Researcher: The surface this antibody Fv covers is an acidic loop and several neighbouring helices on a bacterial protein, the Cyclic-phosphate processing Receiver domain-containing protein.

The target sequence is: MKVYLDDERPTPKGWHRVYWPEEAIALLQQGTVTEISLDHDLGDDAHGTGYDVVLWIEEAVATQDFQPPVIRVHSANSSARQKMESGISNIKRLSTLG

The starting Fv is: VH: EVQLQESGPSLVKPSQTLSLTCSVTGDFVPFGIVSWIRKFPGNKLEYMGYIFFLGFTVYHPSLKSRISITRDTSKNQHYLQLSSVTTEDTATYYCANNELSYWGEGTLVTVSA VL: DIVLTQSPATLSVTPGDSVSLSCRASQSIIDGLHWYQQKSHESPRLLIKYASTLRSGIPSRFSGSGSGTDFTLSINSVETEDFGMYFCQQDLKEPYTFGGGTKLEIK

Folding the sequences together gives this model.
């Protein structure tokens, strides 16, 4: 399953749309996600951002031997993108050590 | 809407442990990150740290030896402990969401003999 | 640590004046600079995210500009409810840091 996390943009063909980090995380926990594409801003910061998903995956790989999907960032402010891409790089490093 | 509220003692003696609770109600991301920030007399703000979704913690390096952040996910509460306090730890303590867009009301903690 | 230096420390104005508040970072933070207002006896209120994005519900007289190391908060035609403290904050690199604040006060 390819997961698309975004609150505004049209869903790409062949992707499953979610709106919030907890929805993305629930799908990730089922082990069925092969690829995930993240928007950072989801319209309500108290309900989370795409960066929360990166943080969850990084922690899950480091502490629970989680097998991460392919992770992409399709929209983010420049500083948020740098933080998300740094987290994605760490996820790749941690998952290859396991 | 989300609401955050700090609670705990307003007066702590030097060398004791400062303990605060942040209670979160409303529409908040499940197991969401709650950050702790303090404001000193003279308006200096310091980001203290937080606890991740699965329990990993990040602390400001200057506090790392004295700070503990924990949570009870069943109660949606986050806890701050700061050990070996001095008068320099007198501040207003806040909890906030990860993006710092929603803040609690803050609680003044005075450290005095 | 990334140091954020705000200037001026105090800005005394009459309602209706337009003002600019400066925040300078000790190294580039790209657009990872956010602006807060704090009035007496209140919690900080987020005004602007990522240097220039106005938070929903904040009056349009507030605006932000800049990137890298130099950032400006502008208030076009200050209103009486605008007096208080203004802080900048960066979240590009841990530890996240705040500026020392600018007090906006009535002349």
């Amino acid at each position: 399953m390819k997961v698309y996390l975004d609150d505004e943009r049209p869903t790409p063909k062949g992707w499953h749309r979610v709106y919030w980090p907890e929805e993305a995380i629930a799908l990730l926990q089922q082990g069925t996600v092969t690829e995930i594409s993240l928007d950072h801003d989801l319209g309500d910061d108290a309900h989370g951002t795409g960066y929360d998903v990166v943080l969850w995956i990084e922690e899950a790989v480091a502490t629970q031997d989680f097998q991460p999907p392919v992770i992409r960032v399709h929209s983010a402010n420049s500083s948020a993108r740098q933080k998300m891409e740094s987290g994605i790089s760490n996820i790749k490093r941690l998952s290859t050590l396991g | 809407e989300v609401q955050l509220q700090e609670s705990g003692p307003s007066l702590v003696k030097p060398s004791q442990t400062l303990s605060l609770t942040c209670s979160v109600t409303g529409d908040f991301v499940p197991f969401g990150i709650v950050s702790w920030i303090r404001k000193f007399p003279g308006n200096k703000l310091e980001y203290m740290g937080y606890i991740f979704f699965l329990g990993f913690t990040v602390y400001h390096p200057s506090l790392k030896s004295r700070i503990s952040i924990t949570r009870d996910t069943s109660k949606n509460q986050h806890y701050l402990q700061l050990s070996s306090v001095t008068t320099e730890d007198t501040a207003t303590y806040y909890c906030a969401n990860n993006e710092l867009s929603y803040w609690g009301e803050g609680t003044l903690v005075t450290v005095s003999a | 640590d990334i140091v954020l230096t705000q200037s001026p420390a105090t800005l005394s104005v009459t309602p209706g004046d337009s003002v600019s508040l400066s925040c300078r970072a000790s190294q580039s933070i790209i657009d990872g600079l956010h602006w807060y207002q704090q009035k007496s006896h209140e919690s900080p209120r987020l005004l602007i995210k990522y240097a220039s994005t106005l938070r929903s519900g904040i009056p349009s007289r507030f605006s932000g500009s800049g990137s890298g190391t130099d950032f400006t908060l502008s208030i076009n035609s200050v209103e009486t409810e605008d007096f208080g403290m203004y802080f900048c904050q960066q979240d590009l690199k841990e530890p996240y840091t705040f500026g020392g604040g600018t007090k906006l006060e009535i002349k």

How should I read the comparisons?

Modeller: The structures and outcomes are all computed predictions, and none has been checked by experiment. Each mutant is compared with the parent sequence, meaning the best design so far. Numbering runs sequentially along each chain, without an antibody scheme. Binder residues are marked heavy or light, and other numbered residues are the target's.

Researcher: Heavy Val29, in CDR-H1, makes a backbone hydrogen bond with target Ala46 and rests against His47. What does heavy Val29Tyr do?

Modeller: It is predicted to be neutral, so the parent sequence stays. The tyrosine only grazes Ala46, and the contacts don't explain why losing the valine's interactions costs so little.

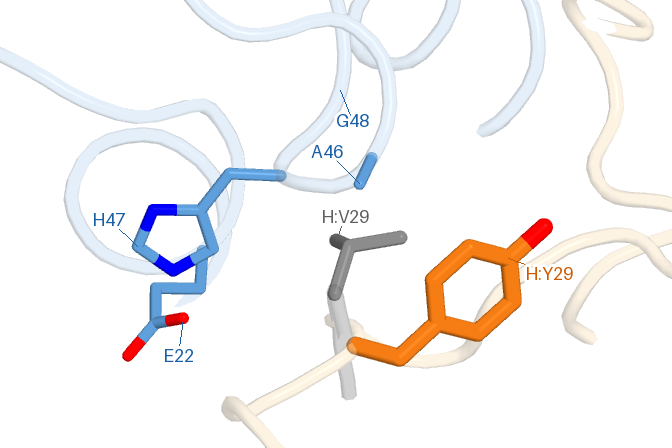
Heavy Val29Tyr is shown with the old side chain gray, the new one orange, and target Glu22, Ala46, His47 and Gly48 blue. Only one of the repeated predictions is pictured each time, with dashes for its possible hydrogen bonds; only those that persist from model to model count as bonds in the text.

Researcher: In CDR-H2, heavy Leu54 lies against Glu59 and Ala60 on a target helix, with its backbone bonded to Glu59. What about heavy Leu54Trp?

Modeller: That mutant scores far below the parent. The tryptophan reaches Ile25 and Trp56 and hydrogen bonds to Glu59, but the binder shifts, taking heavy Phe52 off Glu59 and heavy Phe53 off Asp52 and Trp56. The large ring probably fits only at its neighbours' expense.

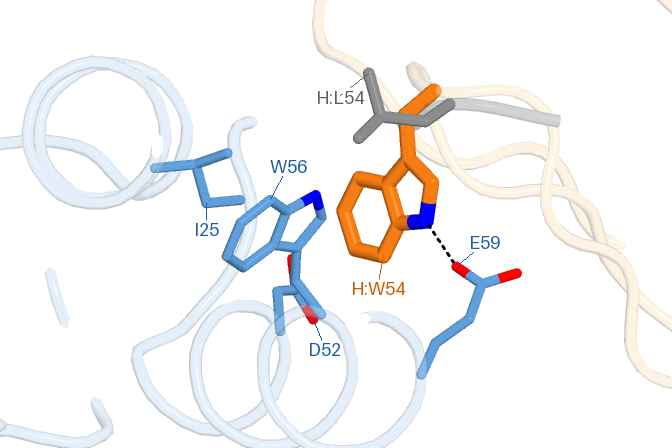
Heavy Leu54Trp, with the parent overlaid, appears beside target Ile25, Asp52, Trp56 and Glu59.

Researcher: Light Ile29, in CDR-L1, only brushes Ser79. How does light Ile29Asn fare?

Modeller: It is predicted to bind much more weakly. The asparagine has no stable target contact, and the pose moves. Light Asp31 gains packing on Ser79, but heavy Phe52 leaves Leu55, and heavy Asn97 and heavy Asn98 lose hydrogen bonds to Asp45 and Asp52. The isoleucine may support its loop from within, a role that suits a polar residue poorly.

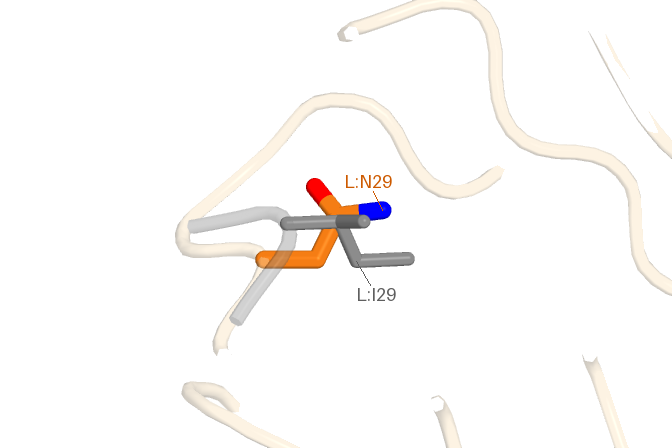
Light Ile29Asn is shown with the parent overlaid and no target residue near enough to draw.

Researcher: Heavy Phe52, in CDR-H2, covers Leu55 and Glu59. What happens with heavy Phe52His?

Modeller: The modelled interface deteriorates sharply. The binder can no longer be placed reliably, so there are no new contacts to read. Histidine is smaller and more polar, which suggests the position prefers a hydrophobic side chain.

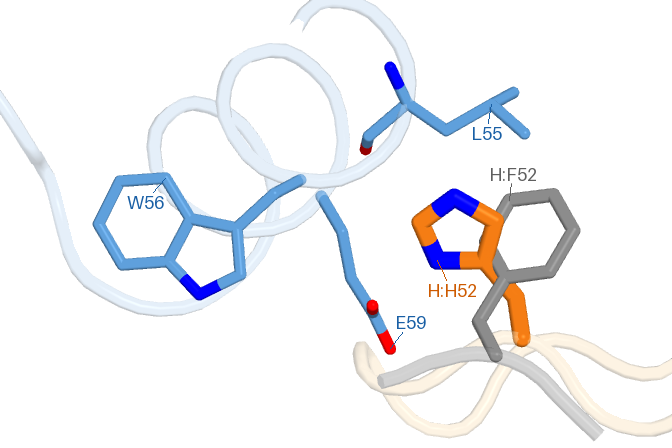
Heavy Phe52His is laid onto the parent's pose beside target Leu55, Trp56 and Glu59.

Researcher: Light Asp31, in CDR-L1, hydrogen bonds to the backbone of Ser78 and Ser79, and to the Ser79 side chain. And light Asp31Ser?

Modeller: This substitution is predicted to be strongly deleterious. Serine makes only glancing contact with Asn77, Ser78 and Ser79. Light Tyr50 gains packing on Ser79 as light Leu92 loses it, and light Tyr96 loses its bond to Lys83. The two target serines begin a helix, where exposed backbone amides probably favor a carboxylate over a short hydroxyl.

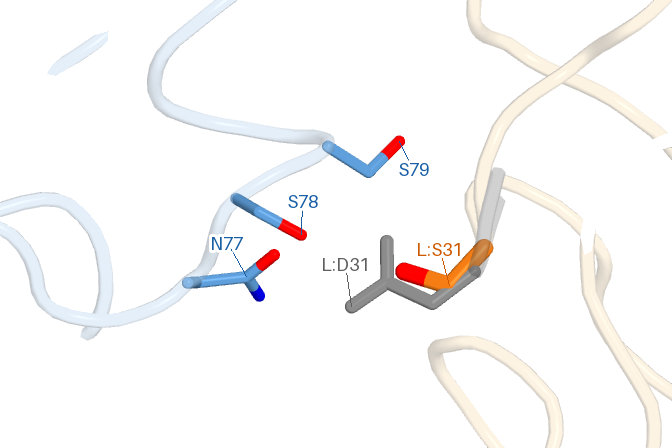
Light Asp31Ser is drawn with target Asn77, Ser78 and Ser79.

Researcher: Back at heavy Val29, with its Ala46 bond and His47 contact, what does heavy Val29Ile do?

Modeller: It scores above the parent and becomes the new parent sequence. Isoleucine keeps both interactions and adds packing on Pro21, Gly48 and Asp52. It retains valine's branched shape, unlike tyrosine, and its extra carbon seems to fill spare room. That apparently outweighs losing the bonds from heavy Asn97 to Asp45 and heavy Asn98 to Asp52, and light Tyr50's contact with His40.

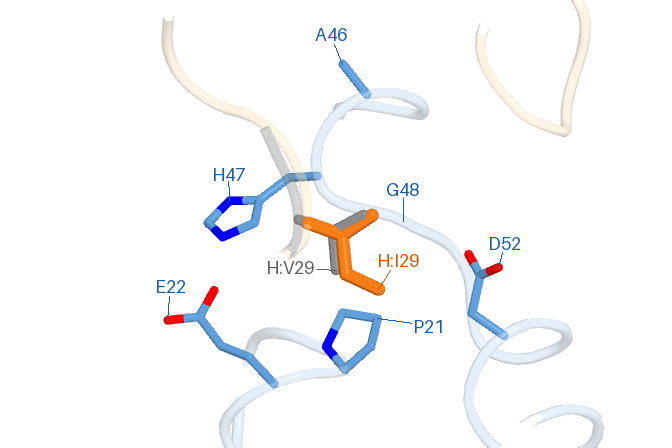
Heavy Val29Ile sits among target Pro21, Glu22, Ala46, His47, Gly48 and Asp52.

Researcher: Heavy Ser101, in CDR-H3, just reaches Asp45. How does heavy Ser101Asn compare?

Modeller: It is predicted to bind worse. Asparagine makes no more contact with Asp45 than serine does. Heavy Asn98 regains its Asp52 bond and heavy Asp27 moves away from the like-charged Asp44, but heavy Ile29 loses Pro21 and its Ala46 bond. The cost may therefore come indirectly, through CDR-H1.

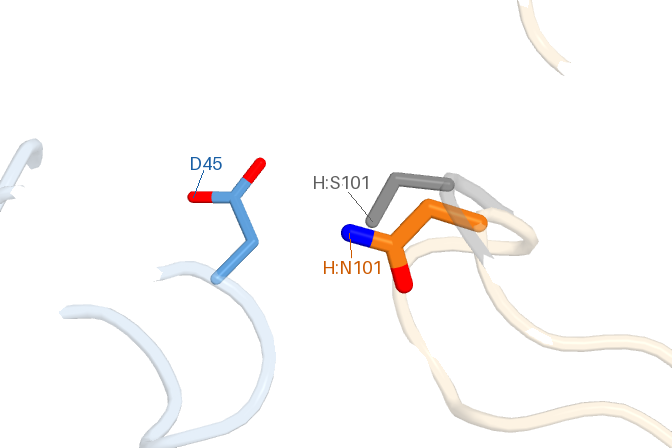
Heavy Ser101Asn is shown near target Asp45.

Researcher: Suppose heavy Phe52Thr and light Asp31Tyr come together, replacing the ring on Leu55 and Glu59 and the carboxylate on Ser78 and Ser79.

Modeller: The pair scores far below the parent, and no dependable binding pose emerges. Removing hydrophobic bulk and removing the carboxylate could each hurt, but this mutant cannot separate them.

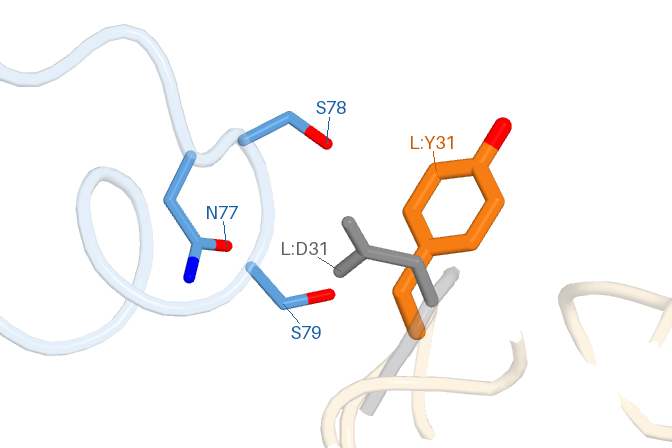
Light Asp31Tyr appears with target Asn77, Ser78 and Ser79.

Researcher: Heavy Asn98, in CDR-H3, now only skims Tyr51, Asp52 and Leu55, while light Ile30, in CDR-L1, rests on Ser78, Ser79 and Gln82. What of heavy Asn98Arg with light Ile30Leu?

Modeller: The modelled interface improves, and both substitutions join the parent sequence. The arginine forms a salt bridge with Asp52, hydrogen bonds to Thr49 and lies along Tyr51 and Leu55, though it nears the positive Lys83. The leucine keeps the isoleucine's contacts. Light Asp31 adds bonds to Asn77 and Ser78, while light Tyr50 loses Ala80 and light Tyr96 loses its Lys83 bond. A long cation plausibly suits this acidic patch, but neither substitution can be credited alone.

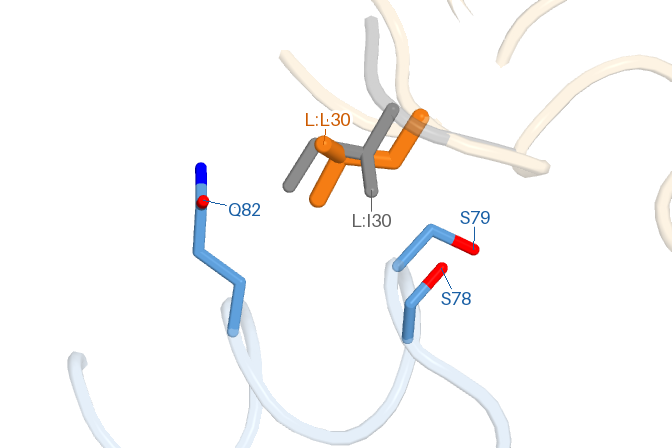
Light Ile30Leu is drawn beside target Ser78, Ser79 and Gln82.

Researcher: Light Lys49, a framework residue, forms a salt bridge with Asp45. What follows from light Lys49Asn?

Modeller: It scores level with the parent, which keeps its lysine. Asparagine hardly reaches Asp45, but light Arg55 takes up a salt bridge there, probably compensating.

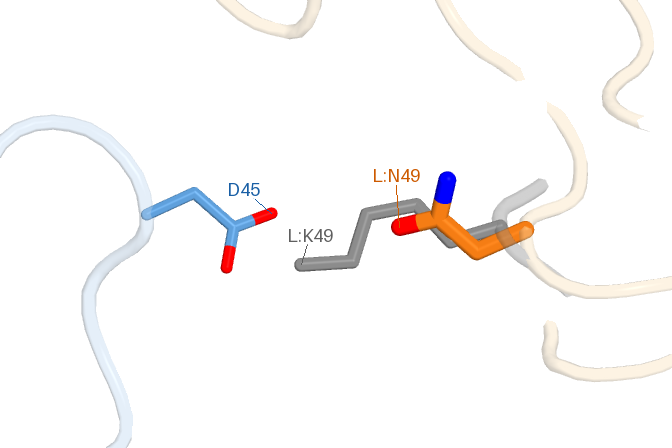
Light Lys49Asn is shown with target Asp45.

Researcher: Heavy Leu54 now contacts Trp56, Glu59 and Ala60, and heavy Phe56 leans on Glu59. Both bond to Glu59 through their backbones. What about heavy Leu54Pro with heavy Phe56Leu?

Modeller: Together they are predicted to be highly deleterious. The proline holds no lasting contact, and the leucine only brushes Glu59. Heavy Ile29, heavy Phe52 and heavy Phe53 each lose packing, despite gains elsewhere such as heavy Phe31 on Ile25. Proline has no amide hydrogen to offer Glu59 and may distort the loop, though its effect isn't isolated.

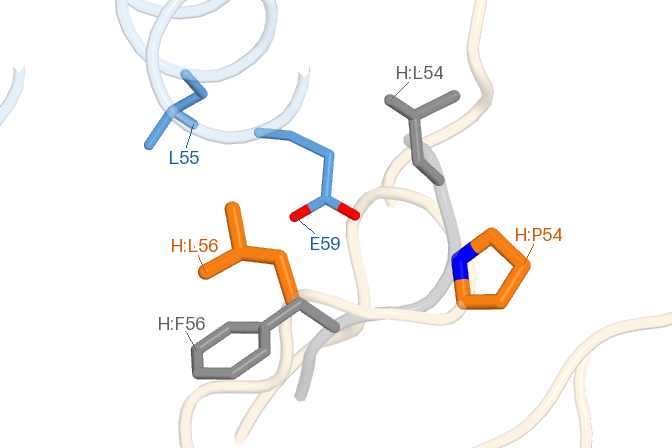
Heavy Leu54Pro and heavy Phe56Leu, with the parent overlaid, appear near target Leu55 and Glu59.

Researcher: In the current parent's model, heavy Asn97 of CDR-H3 bonds to the Asp45 backbone. How does heavy Asn97Val do?

Modeller: This mutant is predicted to bind more weakly. Valine's side chain cannot hydrogen bond and finds no stable contact. Heavy Phe31 gains Ile25, but heavy Val2 leaves Ala46, and heavy Ile29 loses Pro21 and its Ala46 bond. The asparagine may help seat this part of the heavy chain on the target loop.

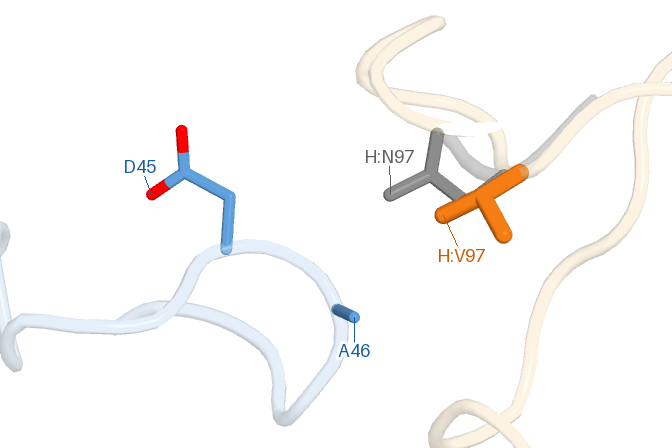
Heavy Asn97Val is drawn with target Asp45 and Ala46.

Researcher: In CDR-L3, light Asp91 holds Lys83 by a salt bridge and a backbone hydrogen bond, and light Tyr96 grazes the same lysine. What do light Asp91Trp and light Tyr96Glu do together?

Modeller: They score below the parent. The tryptophan keeps the backbone bond and lies against Lys83, but the salt bridge is gone, and the glutamate scarcely meets the lysine. Heavy Leu54 also loses Trp56. Moving the negative charge seems not to replace the original pairing, although either substitution could be responsible.

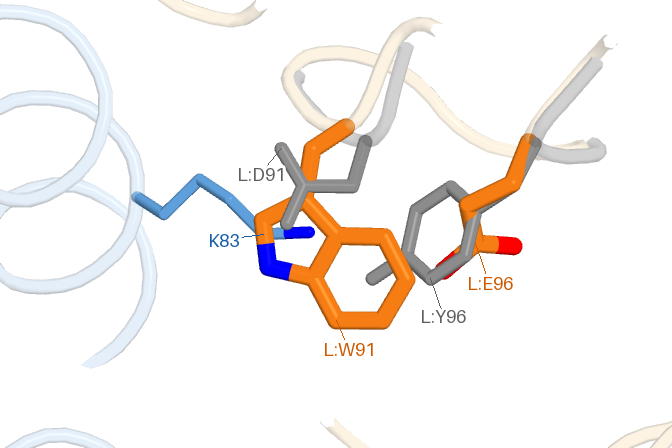
Light Asp91Trp and light Tyr96Glu are shown around target Lys83.

Researcher: Heavy Phe52 still sits on Leu55 and Glu59. What is the prediction for heavy Phe52Leu?

Modeller: It is predicted to bind more tightly and is carried into the parent sequence. Leucine keeps the Glu59 contact, gives up Leu55 and adds nothing, so the contacts don't explain the gain. Given the histidine result, hydrophobic character may matter more here than a ring.

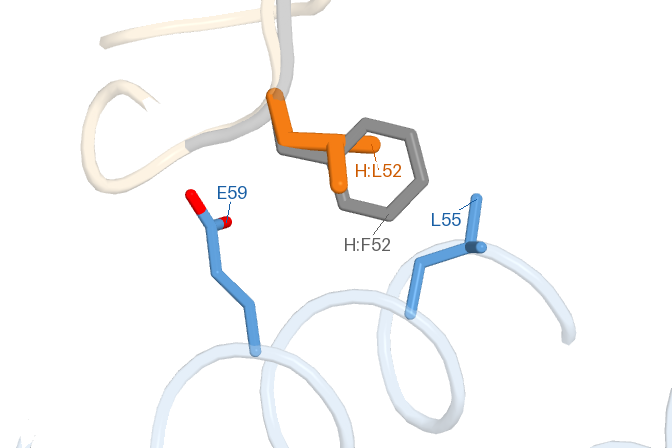
Heavy Phe52Leu appears beside target Leu55 and Glu59.

Researcher: Its neighbour, heavy Phe53, presses on Asp52 and Trp56 and bonds to Glu59 through its backbone. And heavy Phe53His?

Modeller: The substitution is predicted to be neutral, so phenylalanine stays. Histidine preserves those interactions and adds a hydrogen bond to Asp52, while heavy Arg98 loses Leu55. The gain and loss may roughly cancel.

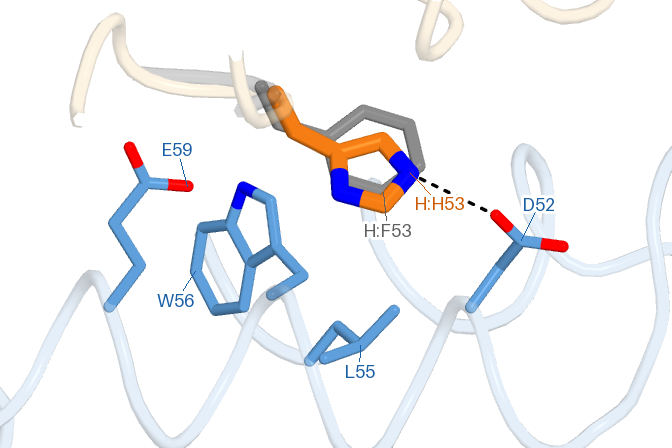
Heavy Phe53His is drawn among target Asp52, Leu55, Trp56 and Glu59.

Researcher: Light Asp31 now bonds to Asn77, Ser78 and Ser79, including both serines' backbones. How does light Asp31Glu compare?

Modeller: The modelled interface deteriorates. Glutamate keeps the bonds to those backbones and to the Ser78 side chain, but loses those to the Asn77 and Ser79 side chains. Light Leu30 leaves Ser78, and light Gly32 loses its Ser79 bond. With the charge unchanged, the extra length probably displaces the loop.

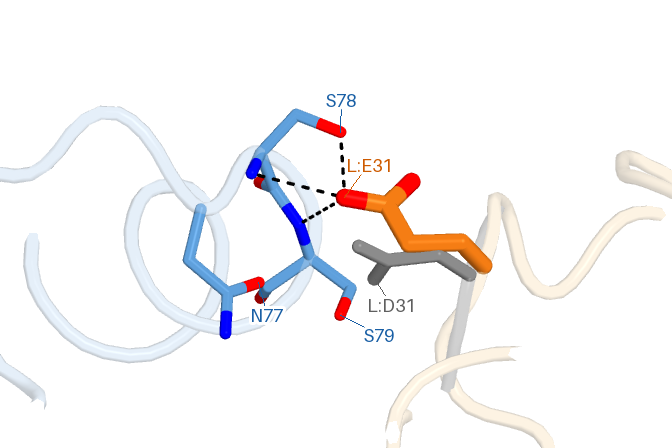
Light Asp31Glu is shown against target Asn77, Ser78 and Ser79.

Researcher: What about light Asp31Gly, at that same network with Asn77, Ser78 and Ser79?

Modeller: It is predicted to bind worse, and aspartate stays. Glycine manages only a backbone bond to Ser79, and light Leu30 again loses Ser78. Alongside serine and glutamate, this suggests that the site needs both aspartate's carboxylate and its particular reach.

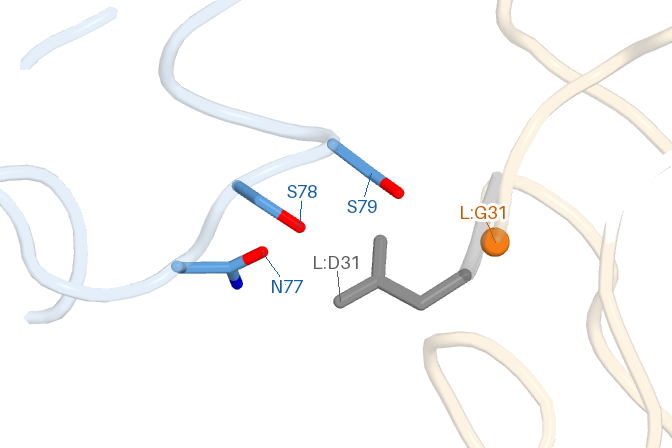
Light Asp31Gly appears next to target Asn77, Ser78 and Ser79.

Researcher: Which design comes out best overall?

Modeller: The one carrying heavy Val29Ile, heavy Phe52Leu, heavy Asn98Arg and light Ile30Leu. It scores far above the starting Fv, and its interface is predicted with confidence.

Its sequence is: VH: EVQLQESGPSLVKPSQTLSLTCSVTGDFIPFGIVSWIRKFPGNKLEYMGYILFLGFTVYHPSLKSRISITRDTSKNQHYLQLSSVTTEDTATYYCANRELSYWGEGTLVTVSA VL: DIVLTQSPATLSVTPGDSVSLSCRASQSILDGLHWYQQKSHESPRLLIKYASTLRSGIPSRFSGSGSGTDFTLSINSVETEDFGMYFCQQDLKEPYTFGGGTKLEIK

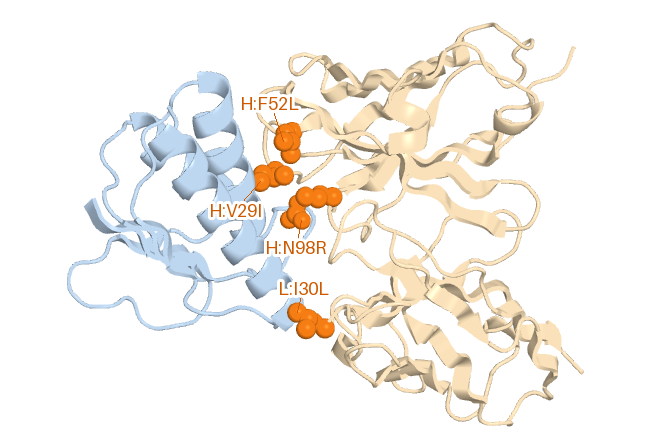
The whole final complex shows the target pale blue, the binder pale orange, and side chains that differ from the start as orange spheres.

Researcher: So what does this target want from a binder?

Modeller: On the heavy chain, the predictions favor isoleucine at heavy 29, fitting between Pro21 and His47 while its backbone bonds to Ala46. They favor a CDR-H2 whose backbone surrounds Glu59, with leucines at heavy 52 and 54 and a ring, phenylalanine or histidine, at heavy 53. Arginine at heavy 98 complements Asp52, though its benefit is seen only together with leucine at light 30.

On the light chain, they favor aspartate at light 31 for the helix start at Ser78 and Ser79, probably aspartate at light 91 for Lys83, and a positive residue within reach of Asp45.

They disfavor histidine at heavy 52, tryptophan at heavy 54, proline there combined with leucine at heavy 56, and serine, glutamate or glycine at light 31. They also favor keeping light Ile29, heavy Asn97 and heavy Ser101, which touch the target little, yet whose substitutions disturb modelled contacts elsewhere.